# Antibody edits against a Sporolactobacillus NifU N-terminal domain-containing protein

Our target is a NifU N-terminal domain-containing protein from Sporolactobacillus.

Target sequence: MRMKMQHTPNPNAMKFTAEHPIFSERVEIFKNSHTDSPLLKHLIELKGIDSLFGYKDFLTICKVPEAAWENLLPLIENEFDHFQQ

Starting antibody Fv: VH: QVQLVQSGAEVKKPGSSVKVSCKASGGTLSNYIVSWVRQAPGQGLEWMGGIDPDLGTTNYAQKFQGRVTITADESTSTAYMELSSLRSEDTAVYYCARGDPIEFRGISLGYGDEVIWGQGTTVTVSS VL: QSALTQPASVSASPGQSITISCTGTSSDVGRFDYVSWYQQHPGKAPKLLIFDVSKRPSGVSHRFSGSKSGNTASLTISGLQAEDEADYYCSSDSISEGYVFGTGTKVTVL

Predicted structure:
Amino acid sequence: MRMKMQHTPNPNAMKFTAEHPIFSERVEIFKNSHTDSPLLKHLIELKGIDSLFGYKDFLTICKVPEAAWENLLPLIENEFDHFQQ
Amino acid sequence: QVQLVQSGAEVKKPGSSVKVSCKASGGTLSNYIVSWVRQAPGQGLEWMGGIDPDLGTTNYAQKFQGRVTITADESTSTAYMELSSLRSEDTAVYYCARGDPIEFRGISLGYGDEVIWGQGTTVTVSS
Amino acid sequence: QSALTQPASVSASPGQSITISCTGTSSDVGRFDYVSWYQQHPGKAPKLLIFDVSKRPSGVSHRFSGSKSGNTASLTISGLQAEDEADYYCSSDSISEGYVFGTGTKVTVL
């Protein structure tokens, strides 16, 4: 799935926007939350990810302060590439 | 369509408080951020703060920290702004606005293409 | 307490194009791609014209366009019409101030 990345005012949060809506309602995933979405489950299980916020056509991924986007972005993009619509 | 309907005009004395309401008619405040913006006569727009009603989290502009309280009641689709210790400089039109959230902790005016505003509430502070 | 800097007024004849500047800092306009533009007619609430620097909501005329370079955002109104006579405000997130509006620009159609 192709996603466009944008910085947010929170340096630990990065917004990823799809070409079409992917969420019908607000989605909030924290570490150890239950979700039926394979994409969200795989993302929240990545080391260094704190939480996920899904809304309409975007997913905002929040990392822990200690993690670096340089290390996380390739893993995140890999999960988007394997996601089936 | 969705409209934000605000409470009526208020005349207040210095030192008192005002509480303005903002109700979503034909829609909801769930899944949105609600912000408050004021405009003094002949002046520009000034952001006061906002709330994510689903989480109850707030963010206030530093100028208003300690004087402003923003709350929401999702069961009635209504947000509230209370400004205390009123002064003549607080005379303004007060607007609510609703926009998309972007993440859990970032509260601003709201994001996206669906930012809508209430009609405004005139608050006059005079002795 | 800083506001984004806009010209106080801009005038042009019908059919002309105008550009309104919105100058901030590296802590707001220069940092984020969340610049919005609002139109406000006298006695009315503001209306969203542009979001995310350059995107138009559904129902907003293609005559309105937005851009940004460095710390300065710009709104261009092409093919100026009488109903475009209004006040225009830019806005941005700010790491130091939360959320900030511009000083406002009165557009007069001659």

Every structure and binding effect here is a model prediction, and experiments might tell a different story.

## 1. L:D93->L

We begin with L:D93->L, a variant predicted to lose affinity. H: and L: mark the binder's heavy and light chains, each numbered sequentially; unprefixed residues are the target's.

The aspartate, in CDR-L3, rests against P9 in a target loop. Leucine might seem a natural partner for proline, but the model cannot place this variant reliably, so the cause is unclear. The starting design remains our baseline.

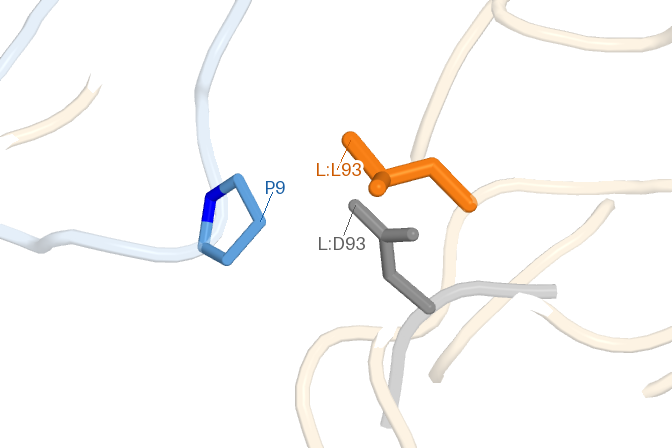
L:D93->L beside P9, with the old side chain in gray, the new one in orange and the target in blue. Each close-up shows one of several predicted models, with close polar atoms joined by dashes; the text follows the consensus of the predictions, so the two can differ.

## 2. H:P101->A and H:G106->F

Compared with the baseline, the binder carrying H:P101->A and H:G106->F shows a predicted loss of affinity.

In CDR-H3, the proline lies against the aromatic strand residues F53 and Y55, while the glycine makes no lasting contact. Alanine may give up both surface and loop rigidity, but with two edits and no dependable pose, we cannot assign blame. We keep neither.

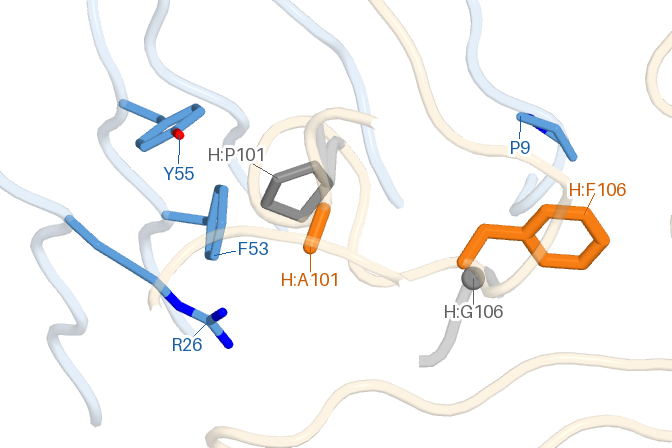
H:P101->A and H:G106->F laid onto the earlier pose, with P9, R26, F53 and Y55.

## 3. L:F32->I and L:D93->Y

Next, L:F32->I with L:D93->Y: likely a poorer binder than the baseline.

The phenylalanine, in CDR-L1, covers T8 and P9, and the aspartate also meets P9. Both edits therefore reshape the surface facing one target loop. The variant's placement is too uncertain to tell us which matters, and the baseline stands.

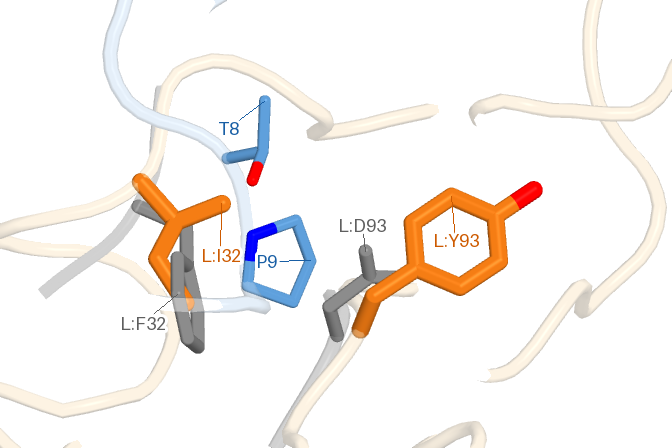
L:F32->I and L:D93->Y near T8 and P9.

## 4. L:F32->Y and L:Y34->P

Once L:F32->Y and L:Y34->P are made, the modelled interaction is undermined.

L:Y34 hydrogen-bonds to the backbone of H7 and joins L:F32 against P9. Proline cannot donate that bond and may distort CDR-L1. That is an inference, since no trustworthy pose emerges and the edits come together. We set both aside.

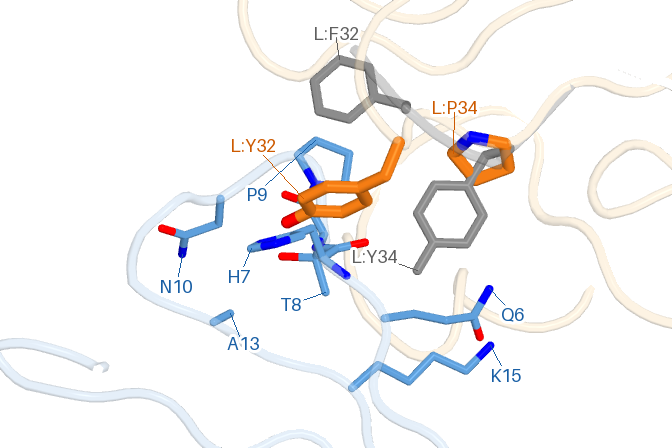
L:F32->Y and L:Y34->P laid onto the earlier pose, with target residues including H7, T8 and P9.

## 5. H:F104->I and L:D33->E

The variant with H:F104->I and L:D33->E gains predicted affinity.

The CDR-H3 phenylalanine spreads over the strand residues E28, F30, S51, L52 and F53. Isoleucine retains E28, F30 and F53, while next door H:E103 now reaches T60 and H:R105 hydrogen-bonds to S51. In CDR-L1, aspartate and glutamate alike only graze Q6.

Perhaps the smaller hydrophobic side chain lets CDR-H3 settle better, though neither edit is tested alone. Both enter the baseline.

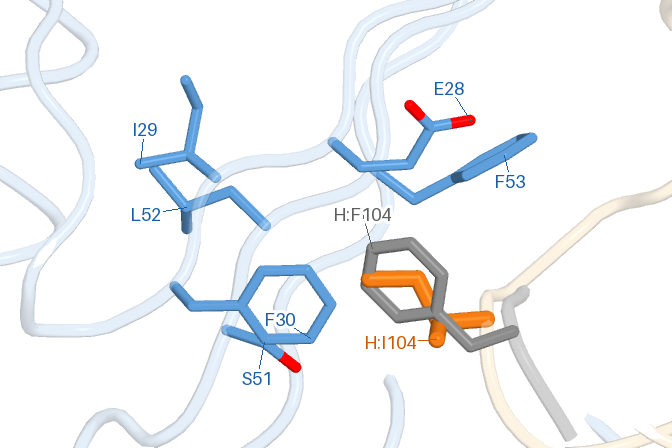
H:F104->I among E28, F30, S51, L52 and F53.

## 6. H:N31->W and L:D93->L

Against this new baseline, the binder carrying H:N31->W and L:D93->L shows a large drop in predicted affinity.

H:N31, in CDR-H1, sits against Y55 and makes a backbone hydrogen bond with it. Tryptophan may be too bulky there, but we have no reliable pose to check. The leucine beside P9 was already unfavorable by itself, so the tryptophan cannot take all the blame. Neither stays.

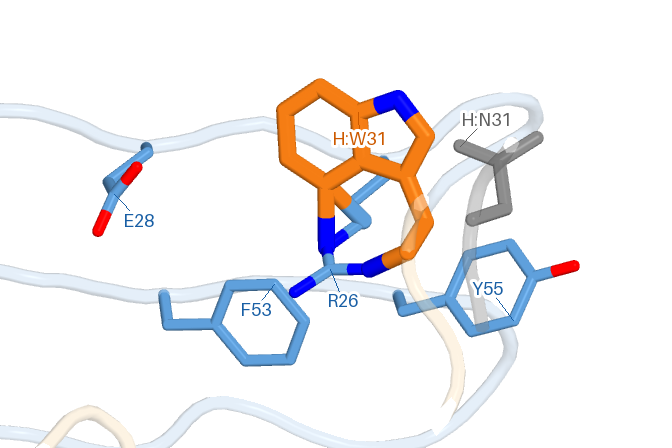
H:N31->W near R26, E28, F53 and Y55.

## 7. H:D100->E and H:Y111->R

Now H:D100->E with H:Y111->R, both in CDR-H3: likely a weaker binder than the baseline.

The aspartate nestles against Y55 and K56, hydrogen-bonding to the first and forming a salt bridge with the second. The tyrosine only brushes P9. Glutamate's extra length could spoil the fit, or arginine could add unwelcome positive charge. The pose is too uncertain to decide, and we discard the pair.

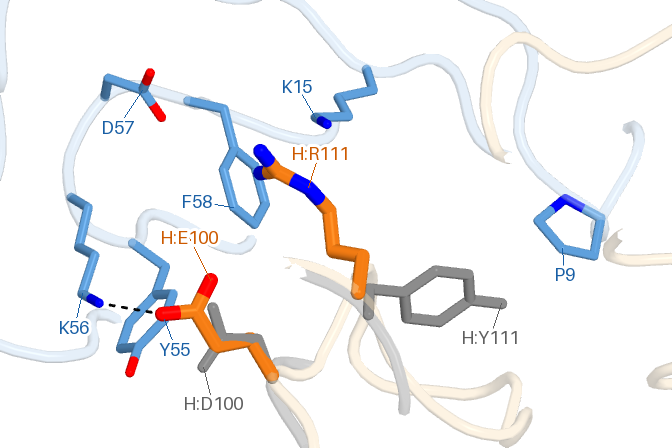
H:D100->E and H:Y111->R with target residues including P9, K15, Y55 and K56.

## 8. H:E114->R

Once H:E114->R is made, the predicted interaction is severely undermined.

This CDR-H3 glutamate forms a salt bridge with the loop residue K56. The model finds no convincing placement for the variant, but arginine would plausibly break that pairing and set one positive charge against another. The glutamate stays.

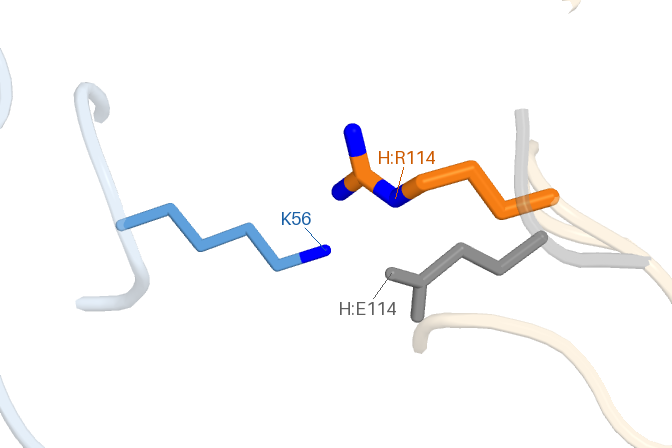
H:E114->R laid onto the earlier pose, beside K56.

## 9. L:F32->L

The L:F32->L variant is predicted to gain affinity.

Phenylalanine touches T8 and P9, whereas leucine has no persistent target contact. The H:E103 contact with T60 and the H:R105 bond to S51 disappear too, so the contacts do not explain this result. Our earlier replacements here came with second edits and offer no clean comparison. Leucine joins the baseline.

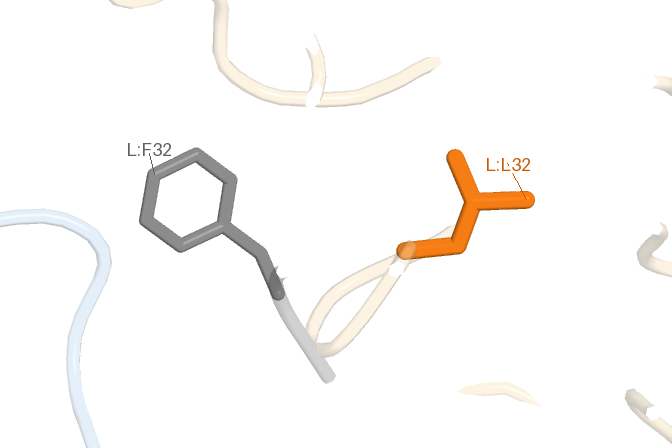
L:F32->L with the old binder laid onto the new pose, and no target residue near enough to draw.

## 10. H:R105->Y and H:G106->F

Relative to the baseline, the binder carrying H:R105->Y and H:G106->F shows a gain in computed affinity.

Tyrosine trades arginine's salt bridge with D50 for a hydrogen bond to it, and also leans against the strand residue C62. Phenylalanine reaches P9, where glycine offered no stable contact. H:E103 regains T60, while L:Y34 lets go of P9.

The rings probably help by covering more target surface, though we cannot divide the credit. The same phenylalanine accompanied a predicted loss alongside H:P101->A, so context seems to matter. We carry both edits forward.

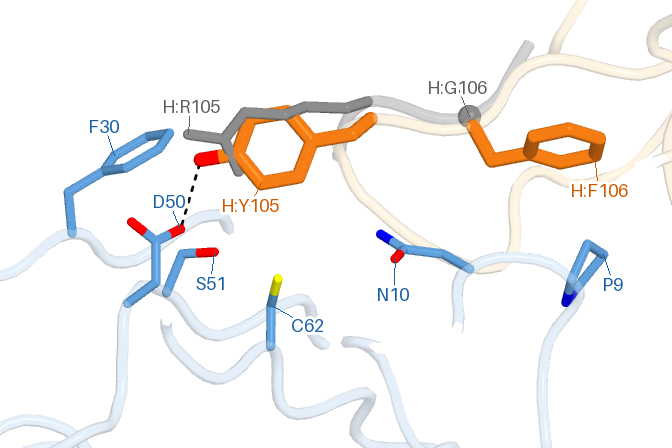
H:R105->Y and H:G106->F with target residues including P9, D50 and C62.

## 11. H:D54->R and H:L55->I

Then H:D54->R with H:L55->I, in CDR-H2: likely on par with the baseline.

The aspartate pairs with R26 but sits near the like-charged E28. Arginine reverses this, pairing with E28 and approaching R26's positive charge, while hydrogen-bonding to the R26 backbone. Isoleucine only skims these two residues, where leucine rested on E28. H:P101 shifts from Y55 to R26, and H:N31 and H:D100 lose their bonds to Y55.

The gains and losses appear to cancel, and the baseline is unchanged.

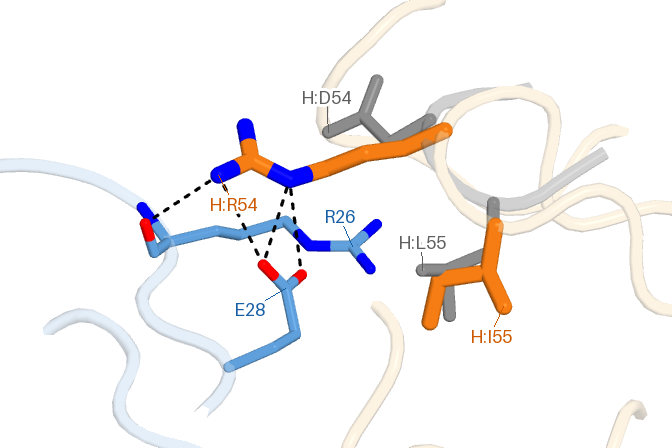
H:D54->R and H:L55->I beside R26 and E28.

## 12. H:E114->Y

With H:E114->Y in place, the modelled interaction is greatly weakened.

Again the variant cannot be positioned with confidence. Tyrosine is neutral, so repulsion cannot explain both results at this position. The simpler inference is that the salt bridge with K56 itself matters, although both replacements are also bulkier. We keep glutamate.

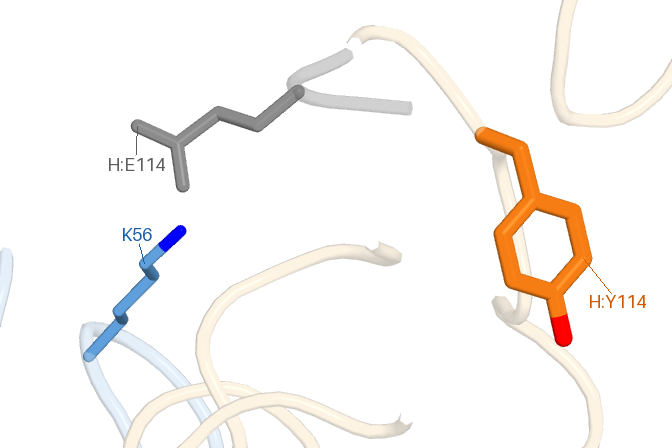
H:E114->Y laid onto the earlier pose, beside K56.

## 13. H:N31->F

The H:N31->F variant loses predicted affinity.

The residue's side-chain contact and backbone hydrogen bond move from Y55 to R26. H:D52 and H:D54 lose their salt bridges with R26, which pairs with H:D100 instead. L:E33 gains a backbone bond with Q6 and L:Y34 reaches K15, apparently without compensating.

Together with the tryptophan variant, this suggests that a large ring here disturbs the fit. Asparagine remains.

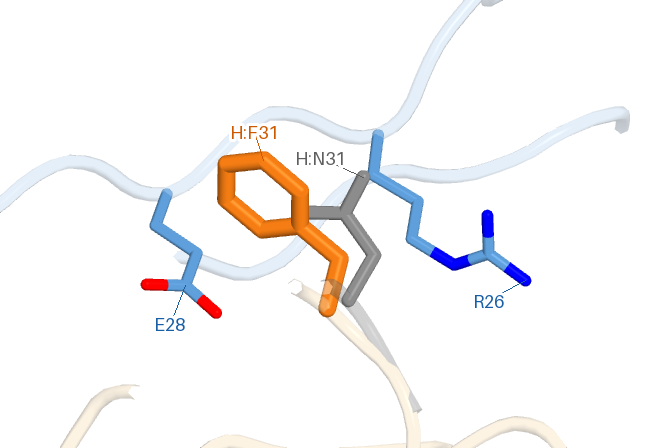
H:N31->F near R26 and E28, with the old binder laid onto the new pose.

## 14. H:D52->S and H:D54->E

Compared with the baseline, the binder carrying H:D52->S and H:D54->E shows essentially no change in predicted affinity.

Both CDR-H2 salt bridges with R26 vanish: serine makes no lasting contact, and glutamate merely stays near the like-charged E28. H:N31 leaves Y55 for a backbone bond with R26, and H:D100 loses its bond to Y55.

Those bridges thus look dispensable, and their loss alone probably does not explain the previous result. We stay with the baseline.

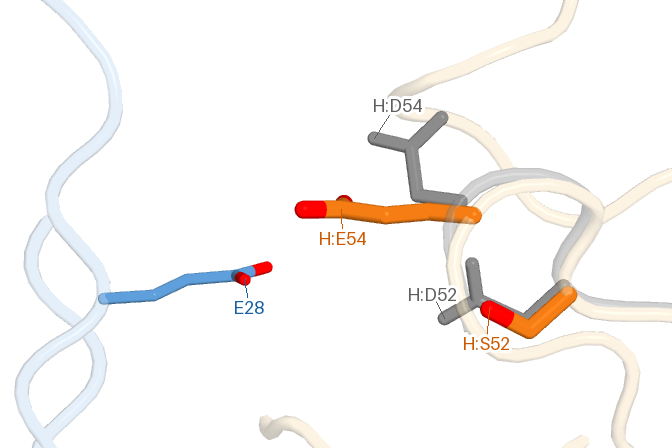
H:D54->E and H:D52->S with E28, the old binder laid onto the new pose.

## 15. H:Y105->H and L:Y34->R

Now H:Y105->H with L:Y34->R: likely a far poorer binder than the baseline.

Histidine loses tyrosine's hydrogen bond to D50 and only grazes N10, D50, S51 and C62. On the light chain, arginine preserves the bond to the H7 backbone but gives up contact with Q6. L:E33 newly touches and hydrogen-bonds to H7.

Histidine may be too short, and arginine may be a poor substitute for a ring. Either could contribute, and we keep both tyrosines.

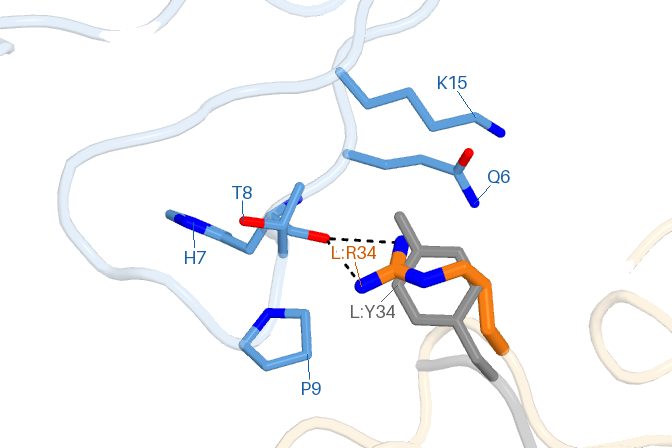
L:Y34->R with Q6, H7, T8, P9 and K15.

## What this target wants

Our best design comes from variant 10 and carries H:F104->I, H:R105->Y, H:G106->F, L:F32->L and L:D33->E. It is predicted to bind far better than the start, with moderate confidence in the interface.

Final sequence: VH: QVQLVQSGAEVKKPGSSVKVSCKASGGTLSNYIVSWVRQAPGQGLEWMGGIDPDLGTTNYAQKFQGRVTITADESTSTAYMELSSLRSEDTAVYYCARGDPIEIYFISLGYGDEVIWGQGTTVTVSS VL: QSALTQPASVSASPGQSITISCTGTSSDVGRLEYVSWYQQHPGKAPKLLIFDVSKRPSGVSHRFSGSKSGNTASLTISGLQAEDEADYYCSSDSISEGYVFGTGTKVTVL

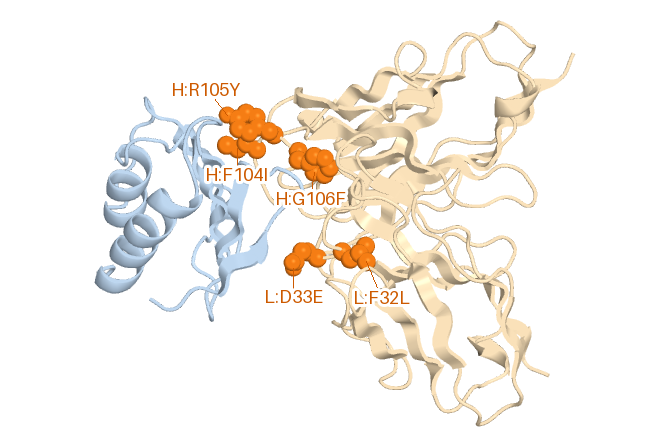
The final complex, with the target in pale blue, the binder in pale orange and the changed side chains as orange spheres.

The predictions favor an interface carried by CDR-H3. H:P101 meets F53 and Y55, H:I102 contacts T8, K15 and F58 and makes a backbone bond with T60, and H:E103 hydrogen-bonds to N10. The favored continuation, supported by paired edits, is a compact hydrophobe at H:104 against F30 and F53, a tyrosine at H:105 reaching D50 and C62, and an aromatic ring at H:106 against P9.

They also favor acidic residues facing K56: aspartate at H:100 and, most clearly, glutamate at H:114. Around these, they prefer a small polar residue at H:31, tyrosine at L:34 by the H7 backbone, aspartate at L:93 and, for unexplained reasons, leucine at L:32.

The CDR-H2 charges near R26 and E28 appear negotiable. What the predictions warn against is removing the acid at H:114, putting large rings at H:31, or assuming that a more hydrophobic side chain at L:93 will suit P9.